User: The target is a putative toxin-antitoxin system toxin component, PIN family, from Bacteroidota.

Target sequence: MKNKFFVFDTNTLISASIAYTSNPKKAVDKARRVGKLLFSNETLNELSLVLMRRKFDKYISLEDRLVYLQRVEKEATIRVTTSNFTDCRDVKDNIFLNLAFDWNAECIISGDTDLLILNPFKEIPIITPTQFLEQYS

Starting binder sequence: SRKETIRQYADFVERRIEKMSAAEARAEILELAGLLPPSPGRAEIRRRAEALDEEVPDYGELKRLIRMVKALL

Predicted complex (target, then binder):
């Protein structure tokens, strides 16, 4: 059984939903091939709230965004977290650290400088989609 | 089938409502209502959602607001 868990930040998942041939999309697809996408209730709730905002209407239809969200919900590995890290400048981003640490994620994949600057976090790599694709993991 | 899409999103929110904090649930109801055309019913849903406590969830009220959204479809 594969036990590799990958944590993606919200913006990377949204970018993957918009751009079919982007590095975020390729990274998500690769992570699904080699392991499992890891979510908590907090990270799934954030994806839902952000993705369904009207500002994305010009990039991807409401219907396609809902299909994407439903697919994520169906295929995601959802775990309960107990850690309460405060390392991130943006308090909302700590949910990704809590999740990755509590469940021994292989890495956190993000383009957010505020997360990337913490690399490595307790031996967990925090890397960009491009870096993830280059590492053949 | 915009109405059907909004209904499916309402169903998604309802399925997850007890997995959300009070603040998260309030925000989701407001986003969901924002998808409806302007109406007195939408205005009422927004007003009641804006009155929700952001620390202590009222799941009965939250579910009633979701049902009101569906009824306006």
């Amino acid at each position: 059984m594969k036990n590799k868990f990958f944590v993606f930040d919200t913006n990377t998942l949204i970018s993957a939903s918009i751009a079919y041939t982007s590095n975020p999309k390729k990274a998500v697809d690769k992570a699904r091939r080699v392991g499992k996408l890891l979510f908590s209730n907090e990270t799934l709730n954030e994806l839902s709230l952000v993705l369904m905002r009207r500002k994305f209407d010009k990039y991807i239809s409401l219907e396609d965004r809902l299909v994407y969200l439903q697919r994520v919900e169906k295929e995601a590995t959802i775990r309960v977290t107990t850690s309460n890290f405060t390392d991130c400048r943006d308090v909302k981003d700590n949910i990704f650290l809590n999740l990755a640490f509590d469940w021994n994620a292989e890495c956190i994949i993000s383009g957010d400088t505020d997360l990337l600057i913490l690399n490595p976090f307790k031996e967990i790599p925090i890397i960009t989609p491009t870096q993830f694709l280059e590492q053949y993991s | 089938s915009r109405k059907e899409t909004i209904r499916q999103y309402a169903d998604f929110v309802e399925r997850r409502i007890e997995k959300m904090s009070a603040a998260e649930a309030r925000a989701e109801i407001l986003e969901l209502a924002g998808l409806l055309p302007p109406s007195p019913g939408r205005a009422e849903i927004r007003r009641r959602a804006e009155a929700l406590d952001e620390e202590v969830p009222d799941y009965g009220e939250l579910k009633r607001l979701i049902r009101m959204v569906k009824a306006l479809l």

Advisor: All structures and binding effects here are computed from modelled interfaces rather than measured.

User: Would the binder's T5F variant be expected to bind less well than the starting design?

Advisor: Yes, far less well. T5, in the binder's first helix, packs against the target's L62, E63 and L66. With phenylalanine, the complex has no reliable pose, so the ring may be too large for this spot. The starting design remains the baseline.

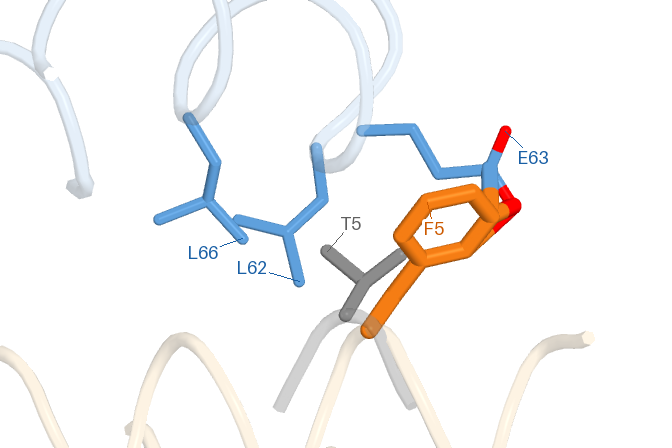
T5F beside target L62, E63 and L66, with the old side chain gray, the new one orange and target residues blue. Here and below, any dashes link polar atoms that lie close in one sampled model; a bond that most other predictions lack is treated as absent in the text.

User: Is the R16F variant a weaker or stronger predicted partner?

Advisor: Much weaker, it appears. R16, also in helix 1, hydrogen-bonds to the target's N41 and N45 and rests against its L44. Phenylalanine cannot make those bonds, which may explain why the variant's placement becomes uncertain. R16 stays.

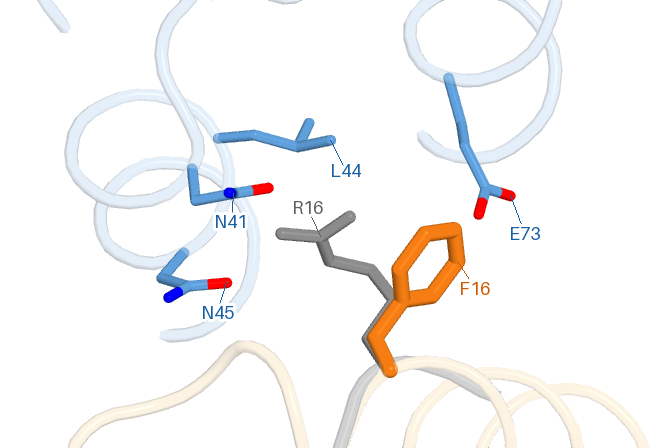
R16F laid onto the baseline's pose, with target N41, L44, N45 and E73.

User: Does T5R make this a weaker binder in the model?

Advisor: Yes, far weaker, again without a trustworthy pose. Arginine could in principle pair with the target's E63, but like phenylalanine it is much bigger than threonine. Together, these variants suggest limited room at position 5, and T5 is retained.

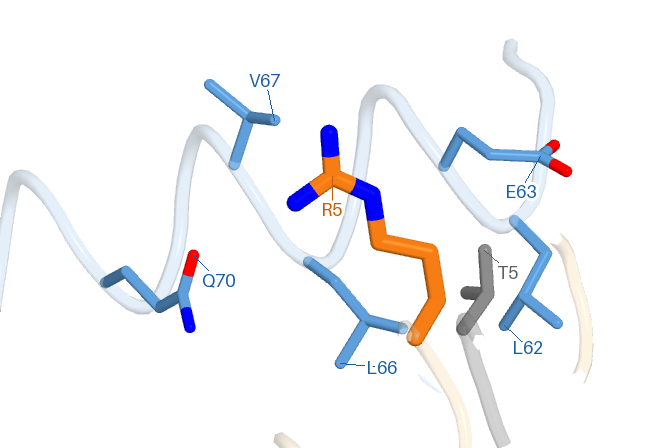
T5R with target L62, E63, L66, V67 and Q70.

User: How would you characterise the impact of E24R on the bound state?

Advisor: It is predicted to be destabilised. E24, in helix 2, packs against and hydrogen-bonds to the target's N45. Arginine bonds to that residue's backbone instead, touches target L49 and forms a salt bridge with target E46, while binder M20 also meets N45. These additions apparently cannot replace the original bond, so E24 stays.

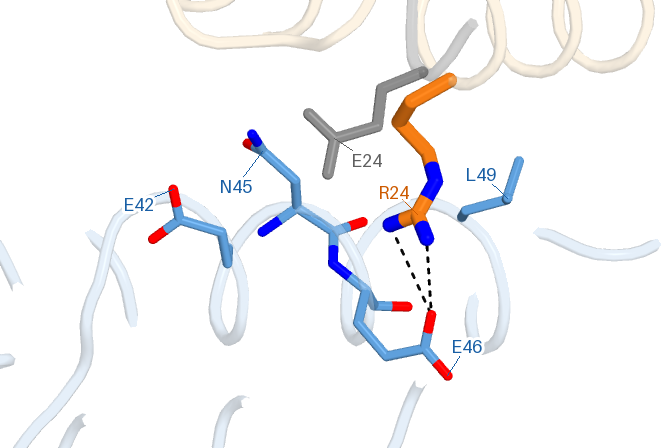
E24R with target E42, N45, E46 and L49.

User: Does E31A strengthen the binder's modelled hold?

Advisor: Yes, it strengthens predicted binding. E31, in helix 2, only grazes the target's L49, M52 and R53, and alanine makes no consistent contact. No new interaction explains the gain, though removing a poorly paired charge beside hydrophobic residues may help. E31A joins the baseline.

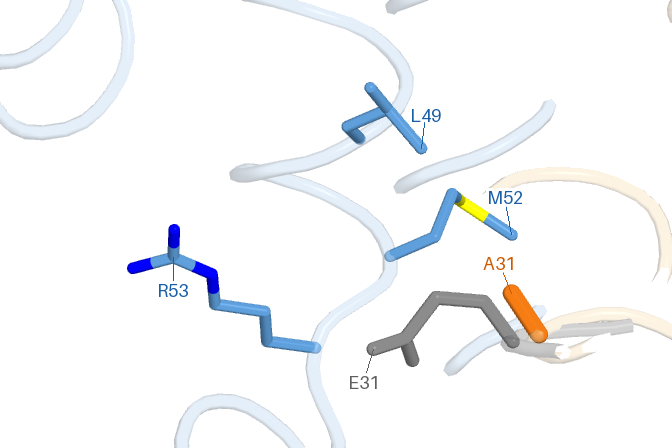
E31A with target L49, M52 and R53.

User: Does E24Y represent an improvement in predicted binding?

Advisor: No, a regression. Tyrosine lies against the target's N45, E46 and L49 but lacks glutamate's hydrogen bond to N45. As with arginine, wider contact seems a poor trade for that bond, and E24 is kept.

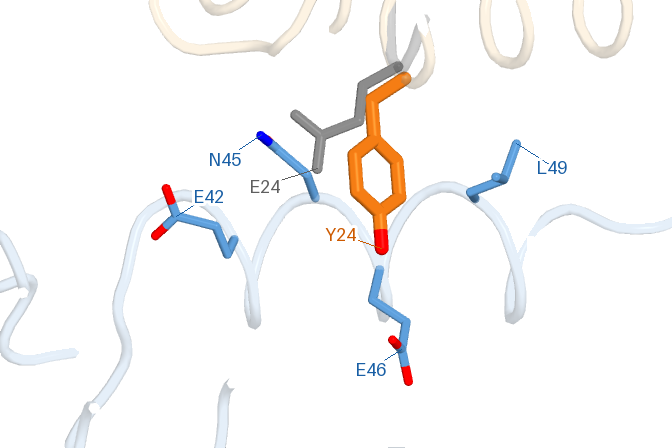
E24Y with target E42, N45, E46 and L49.

User: Would the E28D variant be expected to bind less well than the baseline?

Advisor: Yes, less well. E28, in helix 2, hydrogen-bonds to the target's S48 and packs against its L49. Aspartate keeps the charge but only brushes these residues and target M52, probably because it is shorter. Binder Y9 and M20 gain packing, yet the substitution is dropped.

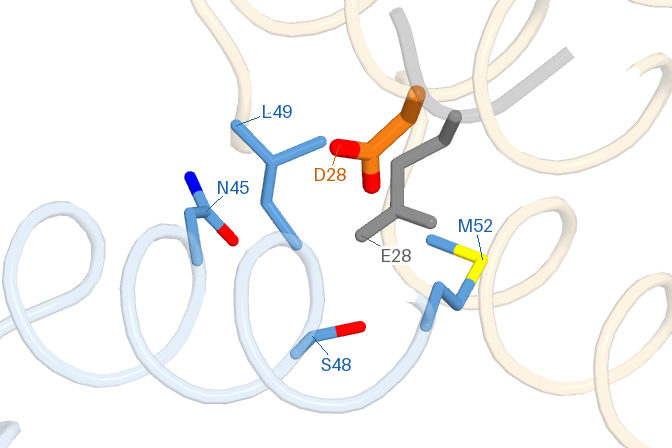
E28D with target N45, S48, L49 and M52.

User: Is the R2Y variant a weaker or stronger partner in the model?

Advisor: Apparently neither. R2, at the start of helix 1, sits near the target's like-charged R54. Tyrosine removes that pairing and packs against target L62. Both changes sound helpful, so the contacts leave the result unexplained. R2 remains.

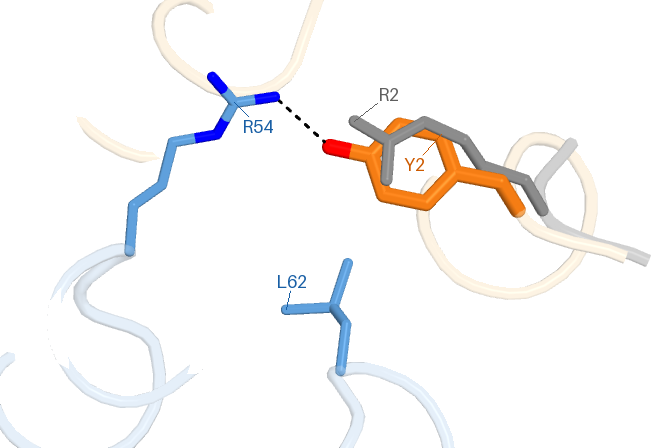
R2Y with target R54 and L62.

User: Does A27Y weaken predicted binding?

Advisor: Yes, greatly. A27, in helix 2, packs against the target's L49, and so does tyrosine. The ring finds no new partner and may crowd a close approach that suits a methyl group. A27 stays.

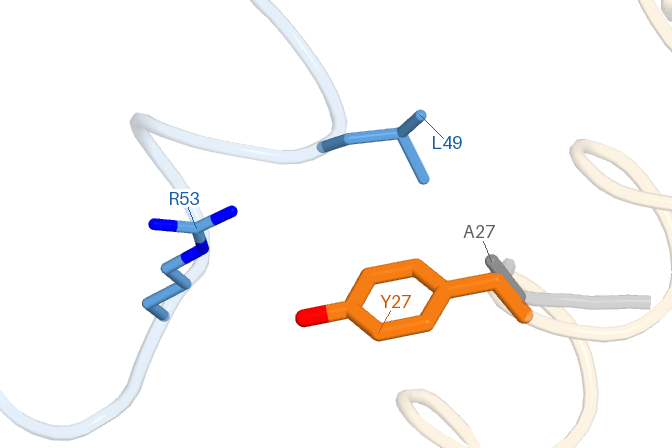
A27Y with target L49 and R53.

User: What impact does I6E have on the bound state?

Advisor: The modelled bound state is strongly destabilised. Position 6, in helix 1, makes only glancing contact with the target's L62 either way, but binder L35 loses its packing against that leucine. Isoleucine may support the arrangement of the binder's helices in a way a charged residue cannot. I6 is kept.

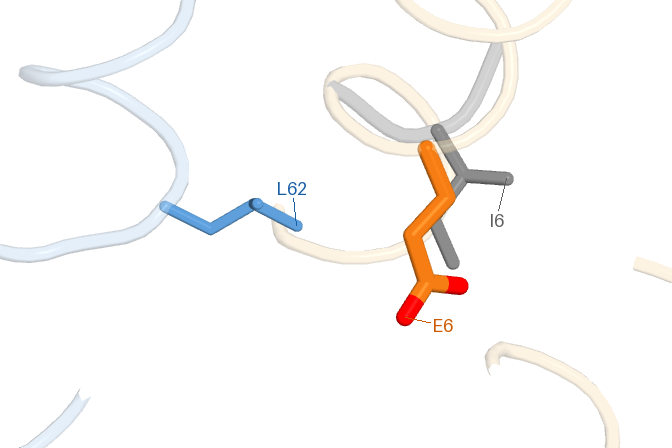
I6E with target L62.

User: Does Q8L strengthen the binder's computed grip?

Advisor: No, predicted binding gets weaker. Both glutamine and leucine at this helix 1 position pack against the target's L66, so the contacts offer no clear reason. A more hydrophobic side chain is not automatically better beside a leucine, and Q8 stays.

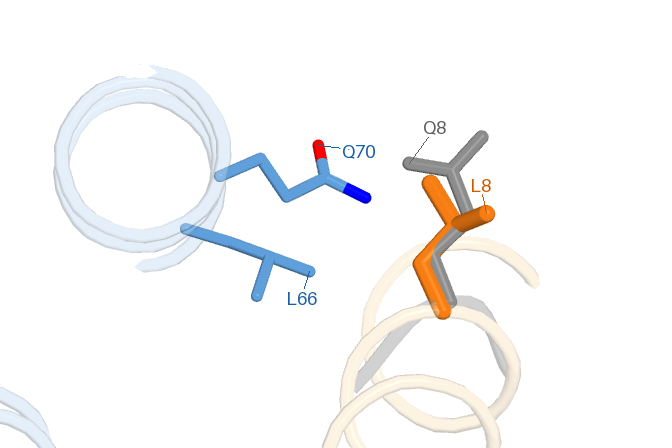
Q8L with target L66 and Q70.

User: Does E28Q improve predicted binding?

Advisor: Yes, an improvement. Glutamine preserves the hydrogen bond to the target's S48 and the packing on its L49, and adds a bond to the backbone of target N45. It matches glutamate's reach, but its amide can also donate hydrogen bonds, which probably helps. Elsewhere, binder Q8 bonds to target Q70, and binder Y9 packs against target L62 and L69. The baseline now carries E31A and E28Q.

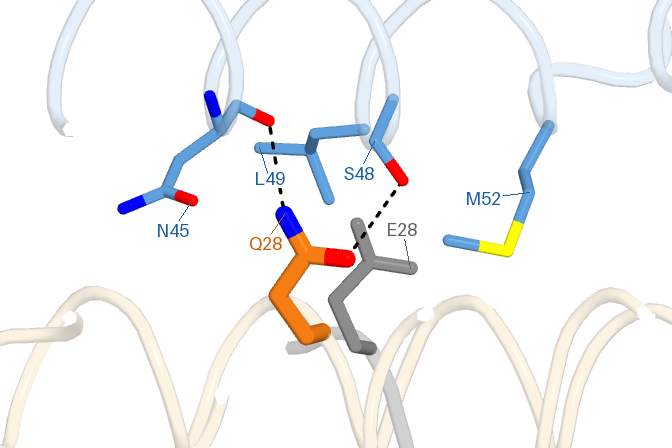
E28Q with target N45, S48, L49 and M52.

User: Would the M68A variant be expected to bind less well?

Advisor: No, about as well. Position 68 lies in the binder's helix 4, where neither methionine nor alanine has a lasting contact with the target. The baseline keeps M68.

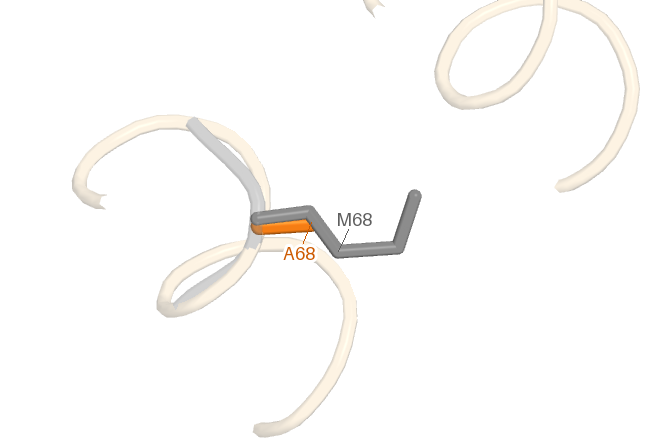
M68A, with no target residue close enough to draw.

User: Is the L72A variant a weaker or stronger predicted partner?

Advisor: Stronger, it appears. This helix 4 position has no persistent target contact before or after. However, binder Y9 gains a hydrogen bond to the backbone of target S48, while binder Q8 loses its bond to target Q70 and binder F12 loses packing on target L44. The effect seems indirect, perhaps a shift in how the helices settle. L72A enters the baseline.

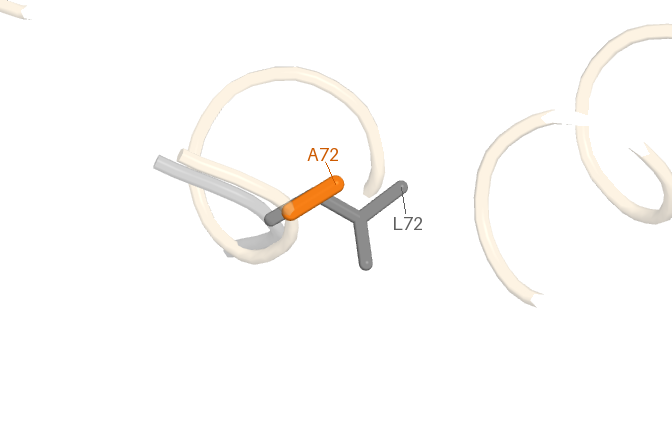
L72A, with no target residue near enough to show.

User: Does Q28V make this a weaker binder in the model?

Advisor: Yes, weaker. Valine still packs against the target's L49 but cannot make glutamine's bonds to target S48 and the N45 backbone. Binder Y9 also loses its bond to the S48 backbone. Taken with aspartate, this suggests position 28 needs both reach and polarity, so Q28 stays.

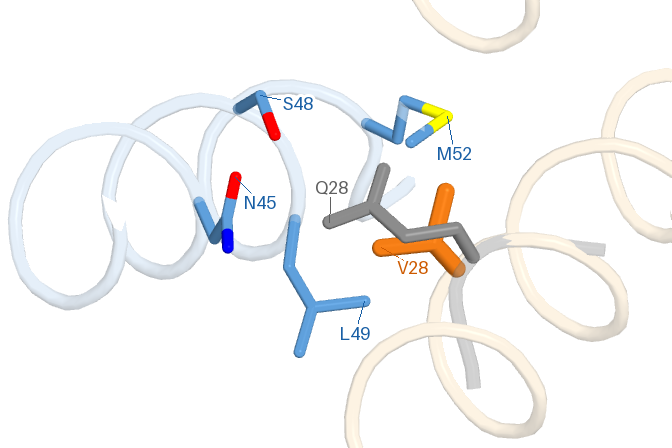
Q28V with target N45, S48, L49 and M52.

User: How does P37E affect the bound state?

Advisor: It is predicted to be essentially unaltered. Position 37 lies in a binder loop, and neither proline nor glutamate engages the target consistently. P37 is retained.

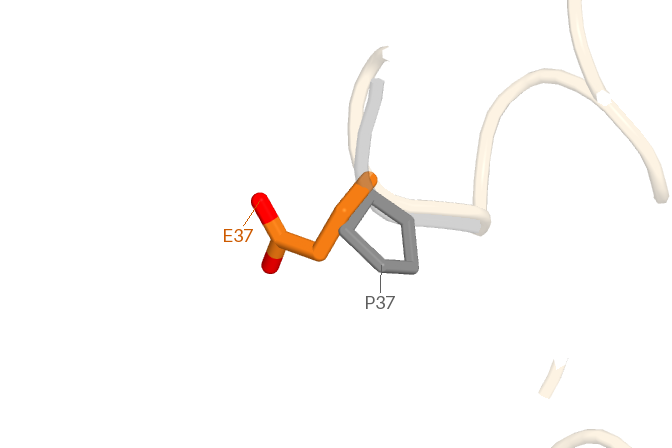
P37E, with no target residue within drawing range.

User: Which design is best overall, and what does this target want?

Advisor: The best combines E28Q, E31A and L72A. It has a confidently modelled interface and is predicted to bind far better than the start.

Final binder sequence: SRKETIRQYADFVERRIEKMSAAEARAQILALAGLLPPSPGRAEIRRRAEALDEEVPDYGELKRLIRMVKAAL

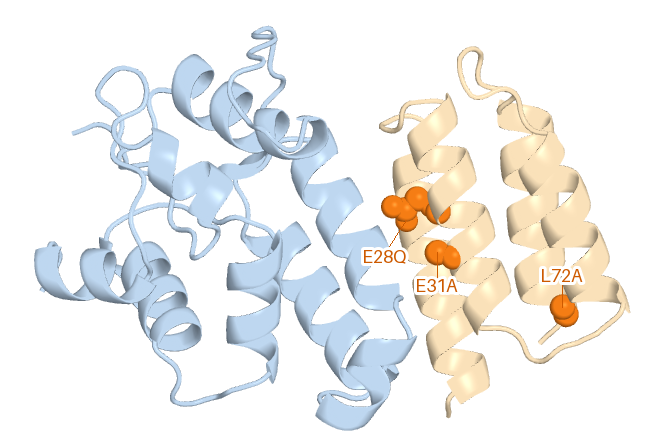
The final complex, with the target pale blue, the binder pale orange and side chains that differ from the start as orange spheres.

The predictions favor a binder whose first two helices combine hydrophobic packing with well-placed polar groups. Binder T5, Q8, Y9 and F12 cover the target's L62, L66 and L69, while binder Y9, A31, L32 and L35 pack around target M52. Binder R15 forms a salt bridge with target E73, although several of these positions are untested by substitution.

Around the target's N41, N45 and S48, the predictions favor long hydrogen-bonding side chains on the binder: arginine at 16, glutamate at 24 and glutamine at 28. They also favor small residues at 5, 27 and 31, isoleucine at 6, glutamine over leucine at 8, and alanine at 72, away from the interface. They argue against bulk at 5 or 27, a negative charge at 6, short side chains at 28, and trading the hydrogen bonds of R16 or E24 for an aromatic ring.